Designing a nanobody against a cyclic nucleotide-binding domain-containing protein

We begin with a glutamate, a negative charge on a strand between a tyrosine and a methionine. It belongs to our target, a cyclic nucleotide-binding domain-containing protein, and our binder is a nanobody. Every structure here, and every gain, loss or tie in binding, is computed rather than measured.

The target sequence: MKLVDFMPNDVKKKLQHNTFSPGEIILYAETENDYVHFLIDGMAEAYIPNSQGGFSTVHIYKPGSFFGEAEQFYSGRKPVEISAMTPCIVDKLHRNDFFDWMKKDFEVTKLIIKEIVHKLILNSEYIEEISQLTVKERFLRCIATHYQLNNIKSLTKEEVAKETKSPVRSINRAIAACTKEGILCYKNRQIHILDKEKLQTYLR

The starting nanobody: QVQLQESGGGLVQPGGSLRLSCAASGSTFSRFNLGWYRQPPGKQREWVATINPIGFTGYADSVKGRFAISRDNAKNTVYLQMNDLKPEDTAVYYCNAFRPGINSWGQGTQVTVSS

This is the structural model for those sequences.
Amino acid sequence: MKLVDFMPNDVKKKLQHNTFSPGEIILYAETENDYVHFLIDGMAEAYIPNSQGGFSTVHIYKPGSFFGEAEQFYSGRKPVEISAMTPCIVDKLHRNDFFDWMKKDFEVTKLIIKEIVHKLILNSEYIEEISQLTVKERFLRCIATHYQLNNIKSLTKEEVAKETKSPVRSINRAIAACTKEGILCYKNRQIHILDKEKLQTYLR
Amino acid sequence: QVQLQESGGGLVQPGGSLRLSCAASGSTFSRFNLGWYRQPPGKQREWVATINPIGFTGYADSVKGRFAISRDNAKNTVYLQMNDLKPEDTAVYYCNAFRPGINSWGQGTQVTVSS
């Protein structure tokens, strides 16, 4: 059940309907946001600046998702940039109307809390999963993913360190270990795959 | 900046297949969202498919199940595999690369599906 399915007509009348083309910005980074946004159709991406002077995708939103709610509950927080990956339909509700809806219908408030708790549980499970992997395992998963996308030649140690949440010195040790095992080597600032089949086992 | 060049268009019979390619120049190709658009005769350009840097894809309803977008970052190339082609798929197809603050387009390639 999606939150919008429980929205009464008097709340629906207060929605502002918007459409976005791929590449258009739905929420600008570091600006004031007084609205909760409901993704009705399409896919959107959240971006943050990376150490290379560009941006990294940190989250994909799908239909039924909502975003921009954090800054309604927590003063001084500003949004990250969210933009359309595909054509998107986004309905938005002003914070006052969102809170009025929550006040008037405690079952809706419980659904909103349930969705927030669900996101928290998923993040906690993800953190637990990552914490049980060694740096070498996280490194190999990262390399295997980029190999599958034919993205290895442009991949730097610094990007790998960031994605694996590991210091560069730990990435250097992982490279050395994987080189001894004959999986890959590092020459001329590039990772070269030596055993494709063994590397691919880390995708699973 | 990214410079884009499409190829692989042509004339095909209904039910046939074509594979479009789009070659890119630029050292940051792997960080771009890549897409295909098309402009049918006498109509506005419409979105067909997108693939992001980590492989998530989206498709227009009219092409789901028939078209597949893919990317090869080693070759700086995005592909559109078009199967079960219909006369309604006749259009100039454009390759697109985008990310925040950057939006680049190719010159287009003609696809004609004649009944």

Numbering runs sequentially along each chain, with no antibody scheme. Our glutamate is the target's Glu45, and it starts out hydrogen-bonded to the binder's Asn33 and Asn52. Mutations are always in the binder, and each candidate is compared with the baseline, the best design so far.

Candidate 1. We start in CDR2, with threonine in place of Pro53, glutamate in place of Phe56 and isoleucine in place of Thr57. The proline has no lasting contact, the phenylalanine rests on the target's Ile60, and the old threonine grazes its Met43 and Met85. Predicted affinity turns out higher, and this becomes the baseline. Glu56 lies against the target's Ile60 and Met85, while the other two make only light contact. Position 56 apparently needs no aromatic ring, though no single mutation can take the credit.

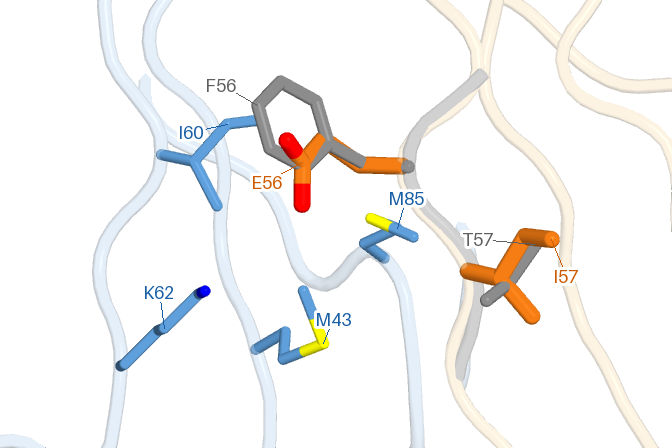
Glutamate in place of Phe56 and isoleucine in place of Thr57 near target Met43, Ile60, Lys62 and Met85, with the old binder overlaid on the new pose (old side chains gray, new orange, target blue). The close-ups each come from a single predicted structure, whose polar contacts are dashed; only those that persist from model to model count as bonds in the text.

Candidate 2. Next come glycine in place of Ser30 in CDR1, and leucine in place of Pro100 and glutamate in place of Ile102 in CDR3. Only the proline has steady partners, the target's Tyr47 and Phe55. In this binder, the mutations leave predicted binding about the same, so the baseline stays. Leu100 covers the same rings and reaches the target's Glu81, suggesting room for a larger side chain.

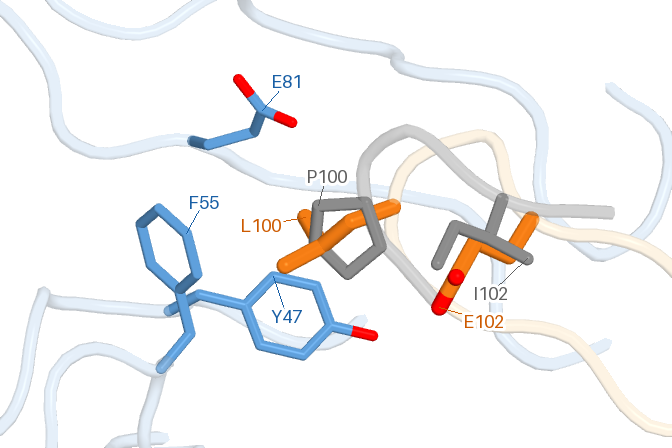
Leucine in place of Pro100 and glutamate in place of Ile102, with target Tyr47, Phe55 and Glu81.

Candidate 3. We try threonine in place of Arg31, serine in place of Phe98 and again leucine in place of Pro100. Arg31 brushes the target's Gln52, and Phe98 lies against its Pro22 and Gly23. Introducing these lowers predicted affinity sharply, and no reliable complex emerges. Leucine was just tolerated, so one suspect is serine, which is too small to cover the loop as the ring does.

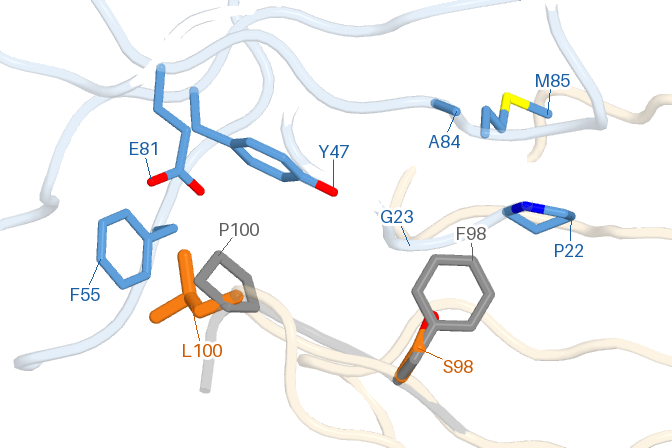
Leucine in place of Pro100 and serine in place of Phe98, overlaid on the baseline pose near target Pro22, Gly23, Tyr47 and Phe55.

Candidate 4. Now we have leucine in place of Asn52 and alanine in place of Gly58. Asn52 bonds to the target's Glu45 and rests on its Met85, while Gly58 skims its Met43, Met85 and Thr86. The predicted verdict is strongly unfavorable, with no dependable pose. Leucine's side chain cannot donate a hydrogen bond, which may leave the glutamate short of a partner.

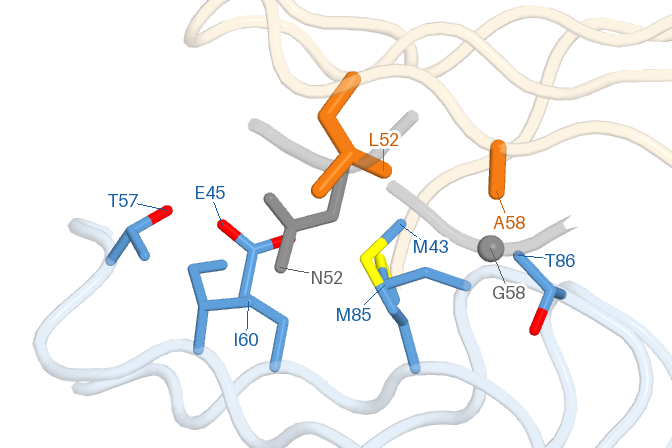
Leucine in place of Asn52 and alanine in place of Gly58, with target Met43, Glu45, Met85 and Thr86.

Candidate 5. Take lysine in place of Asn33, which hydrogen-bonds to the target's Glu45 and Tyr47, and asparagine in place of Pro100, which lies on its Tyr47 and Phe55. Computed affinity turns out far lower, and the binder cannot be placed reliably. Lysine's charge might seem to suit a glutamate, but its length may not fit, and asparagine may cover the rings poorly.

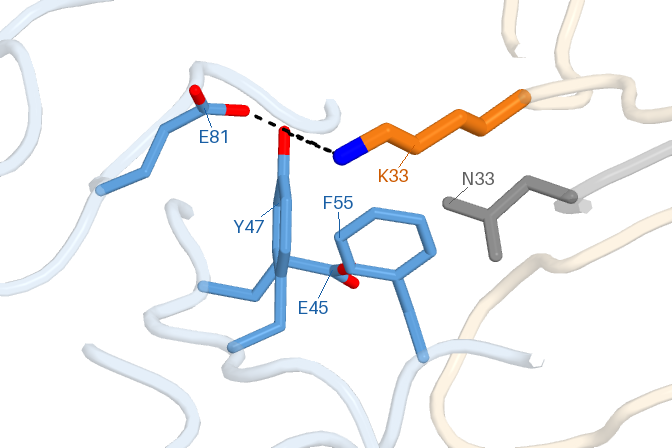
Lysine in place of Asn33, with target Glu45, Tyr47, Phe55 and Glu81.

Candidate 6. We return to glycine in place of Ser30 and leucine in place of Pro100, now with asparagine in place of Arg31. Of the old residues, only the proline has substantial contact, on the target's rings. The combination boosts predicted binding and becomes the baseline. Leu100 keeps those contacts, and positions 30 and 31 have no steady partner. The news is the binder's unmutated Arg99, which now lies on the target's Phe55 and hydrogen-bonds to its backbone and to target Thr57. This may explain the gain, although the contacts do not show what draws the arginine in.

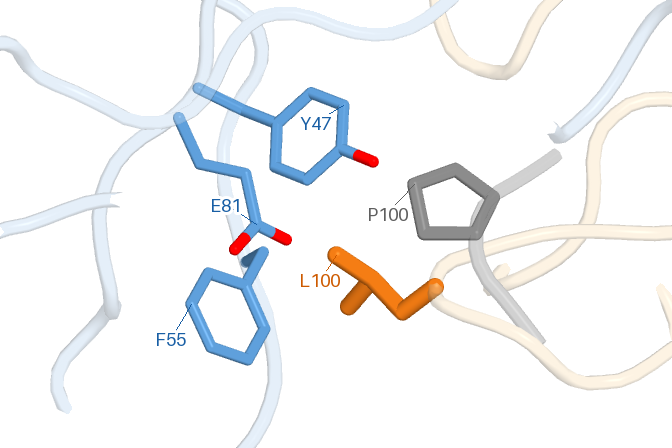
Leucine in place of Pro100, with target Tyr47, Phe55 and Glu81.

Candidate 7. Consider tyrosine in place of Asn52, leucine in place of Ile54 and alanine in place of Phe98. The old residues meet the target's Glu45 and Met85, its Thr57, and its Pro22 and Gly23, respectively. Introducing these greatly lowers predicted affinity, leaving the pose uncertain. Tyrosine may crowd the glutamate, and alanine may leave a gap over the loop.

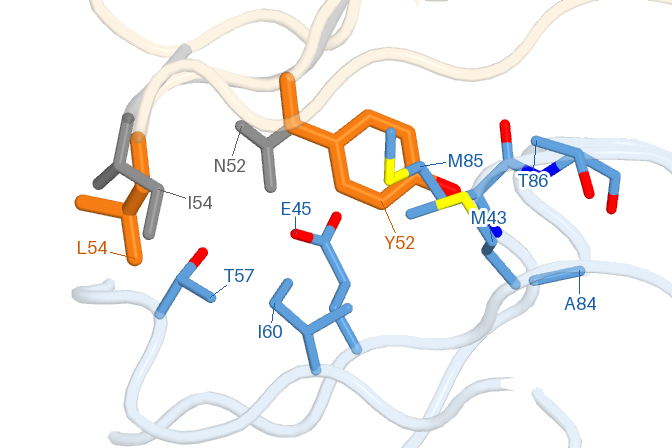
Tyrosine in place of Asn52 and leucine in place of Ile54, overlaid on the baseline pose near target Glu45, Thr57, Ile60 and Met85.

Candidate 8. Here we put aspartate in place of Gly58, leucine in place of Phe98 and asparagine in place of Arg99. The glycine skims the target around Met85, the phenylalanine covers its Pro22 and Gly23, and the arginine holds its Phe55 and Thr57. The computed verdict is very unfavorable, without a trustworthy structure. Asparagine probably lacks arginine's reach, though the other mutations may hurt too.

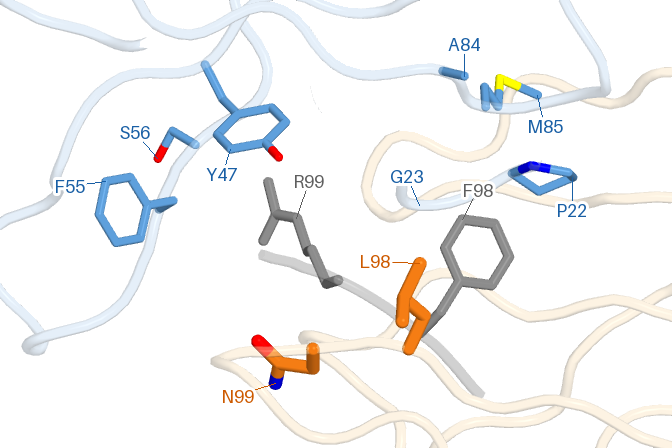
Leucine in place of Phe98 and asparagine in place of Arg99, overlaid on the baseline pose near target Pro22, Gly23 and Phe55.

Candidate 9. We test alanine in place of Gly58, glutamine in place of Arg99 and proline in place of Leu100. The glycine lightly touches the target around Met85, the arginine bonds to its Phe55 and Thr57, and the leucine covers its rings. Predicted affinity turns out lower. Pro100 still meets the rings and Ala58 makes light contact, but Gln99 has no lasting partner, the likeliest cause. Since a pose survives with Ala58, suspicion in candidate 4 falls more on losing Asn52.

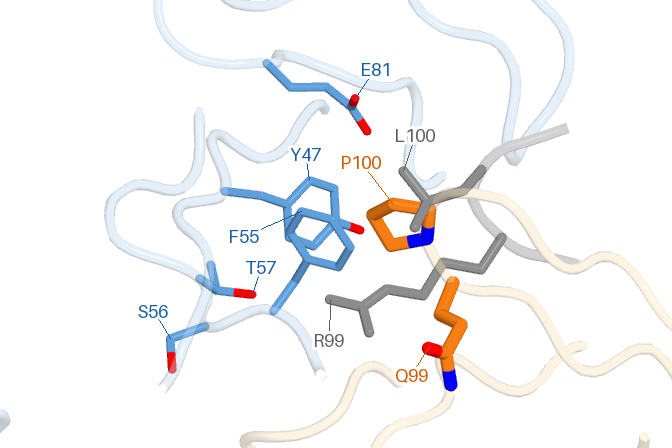
Proline in place of Leu100 and glutamine in place of Arg99, with target Tyr47, Phe55, Thr57 and Glu81.

Candidate 10. Next are asparagine in place of Thr50, histidine in place of Phe98 and serine in place of Arg99. Thr50 rests on the target's Met85 and bonds to its backbone, while the other two hold its Pro22 loop and Phe55 strand. Together they reduce predicted binding severely, and no convincing pose remains. With several anchors changed at once, we cannot assign the cause.

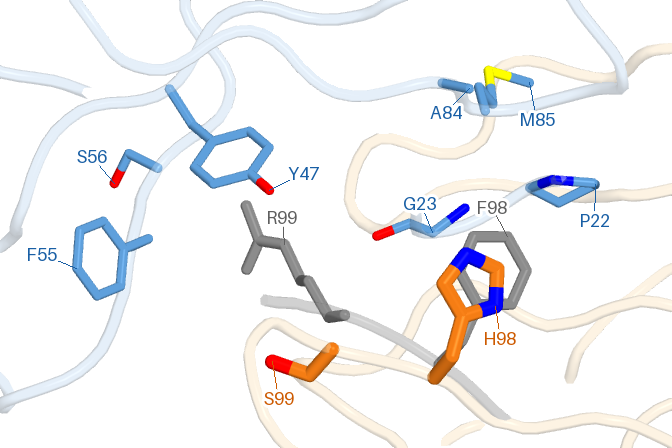
Serine in place of Arg99 and histidine in place of Phe98, overlaid on the baseline pose near target Pro22, Gly23, Phe55 and Met85.

Candidate 11. We try leucine in place of Phe32, which has no steady partner, and histidine in place of Leu100, which lies on the target's Tyr47 and Phe55. Introducing the pair raises predicted affinity, giving a new baseline. His100 keeps both rings, hydrogen-bonds to the target's Glu81, and makes a backbone hydrogen bond with its Tyr47. The binder's Arg99 gains a salt bridge to target Glu45, and Phe98 reaches target Met85 as Glu56 leaves it. A polar ring plausibly suits this aromatic, acidic patch, although Leu32 may help indirectly.

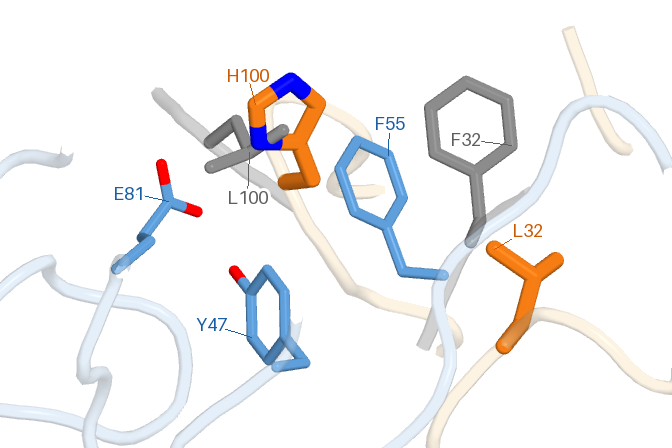
Histidine in place of Leu100 and leucine in place of Phe32, with target Tyr47, Phe55 and Glu81.

Candidate 12. Now come tyrosine in place of Asn33, serine in place of Thr53 and leucine in place of Phe98. Asn33 bonds to the target's Glu45, Thr53 brushes its Thr57 and Leu149, and Phe98 covers its Pro22, Gly23 and Met85. The predicted verdict is heavily unfavorable, and the pose is unresolved. Every replacement of Phe98 has gone this way, hinting that its shape matters, but none comes alone.

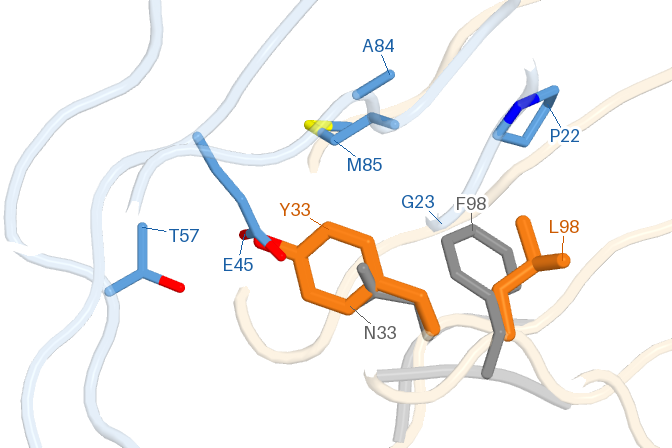
Tyrosine in place of Asn33 and leucine in place of Phe98, overlaid on the baseline pose near target Pro22, Gly23, Glu45 and Met85.

Candidate 13. We put valine in place of Thr28, and tyrosine in place of both Asn52 and Arg99. Thr28 has no regular contact, while the other two both engage the target's Glu45. Modelled affinity turns out much lower, with no credible placement. Two bulky, neutral rings probably cannot reproduce the short hydrogen-bonding amide and the salt bridge.

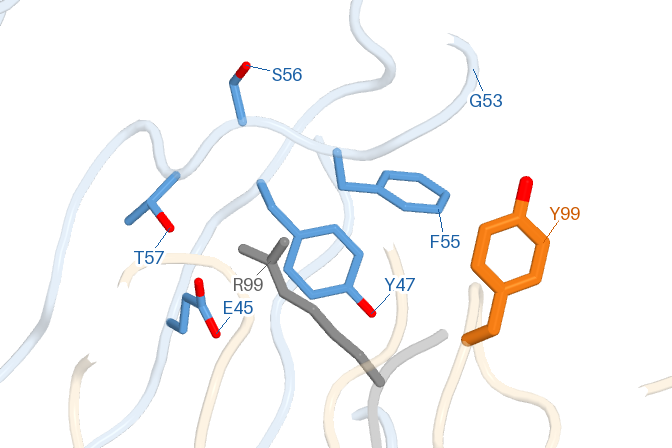
Tyrosine in place of Arg99, with target Glu45, Tyr47, Phe55 and Thr57.

Candidate 14. Take serine in place of Gly30, isoleucine in place of Glu56 and glutamine in place of Arg99. In this baseline, Gly30 bonds backbone to backbone with the target's Leu149, Glu56 touches its Ile60 and pairs with its Lys62, and Arg99 pairs with its Glu45. These mutations reduce predicted binding steeply. The pose shifts, Ser30 and Gln99 lack steady partners, and Ile56 lies on target Met85. The binder's Asn33 also lets go of target Glu45. Removing both salt bridges probably loosens the wider network.

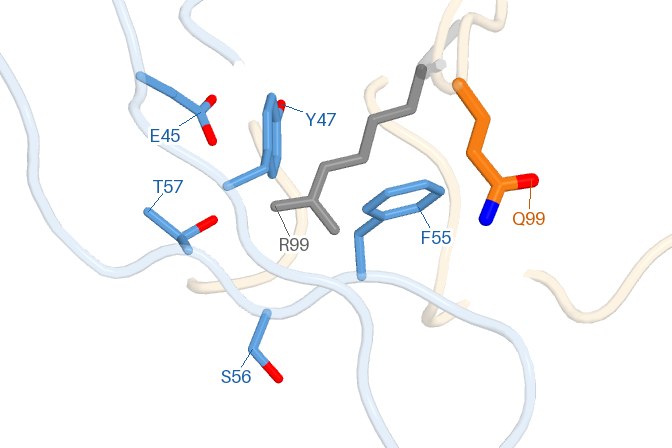
Glutamine in place of Arg99, with target Glu45, Tyr47, Phe55 and Thr57.

Candidate 15. We try tyrosine in place of both Gly30 and Asn33, and phenylalanine in place of His100. The old residues hydrogen-bond to the target's Leu149, its Glu45, and its Tyr47 and Glu81, respectively. Introducing these lowers computed affinity dramatically. Tyr33 still bonds to target Glu45, and Phe100 still covers the rings. But the hydrogen bonds at positions 30 and 100 disappear, as does Arg99's bond to the target's Phe55 backbone. Added bulk seems a poor substitute for them.

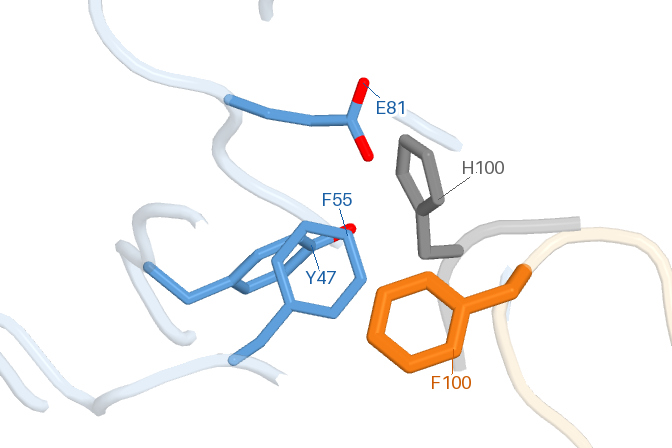
Phenylalanine in place of His100, with target Tyr47, Phe55 and Glu81.

Candidate 16. Here we have tyrosine in place of Asn52, phenylalanine in place of Thr53 and leucine in place of Ile57. Asn52 holds the target's Glu45 and Met85, Thr53 grazes its Thr57 and Leu149, and Ile57 grazes its Met43. The predicted verdict is deeply unfavorable, with no reliable pose. Adjacent rings may overcrowd CDR2.

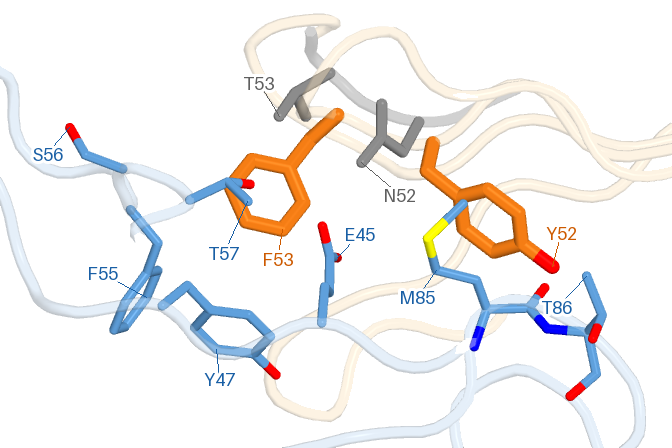
Tyrosine in place of Asn52 and phenylalanine in place of Thr53, overlaid on the baseline pose near target Glu45, Thr57 and Met85.

The best design is candidate 11, which also carries the mutations of candidates 1 and 6, except that histidine now occupies position 100. It has a confidently modelled interface and is predicted to bind far better than the start.

Its sequence: QVQLQESGGGLVQPGGSLRLSCAASGSTFGNLNLGWYRQPPGKQREWVATINTIGEIGYADSVKGRFAISRDNAKNTVYLQMNDLKPEDTAVYYCNAFRHGINSWGQGTQVTVSS

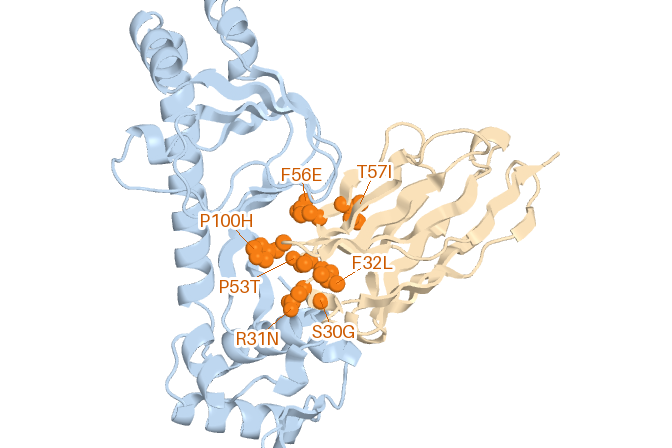
The final complex, with the target pale blue, the binder pale orange and side chains that differ from the start as orange spheres.

So what does this target want? The predictions favor surrounding its Glu45 with the binder's compact Asn33 and Asn52 and the long, positive Arg99, which also reaches the target's Phe55 and Thr57. At binder position 100, proline and leucine can cover the target's Tyr47 and Phe55, but the favored design has histidine, which also bonds to target Glu81.

Around that center, they favor the binder's aromatic Phe98 and Trp47 on the target's Pro22, Thr50 against its Met85, Ile54 on its Ile60, and acidic Glu56 beside its Lys62. At the edge, the binder's Gly30, Asn73 and Asn76 hydrogen-bond to the target's stretch from Gln148 to Asn150.

They disfavor replacing Phe98 or Arg99, enlarging Asn33 or Asn52, and trading polar contacts for bulk. Because the mutations always come in groups, each of these preferences remains an inference.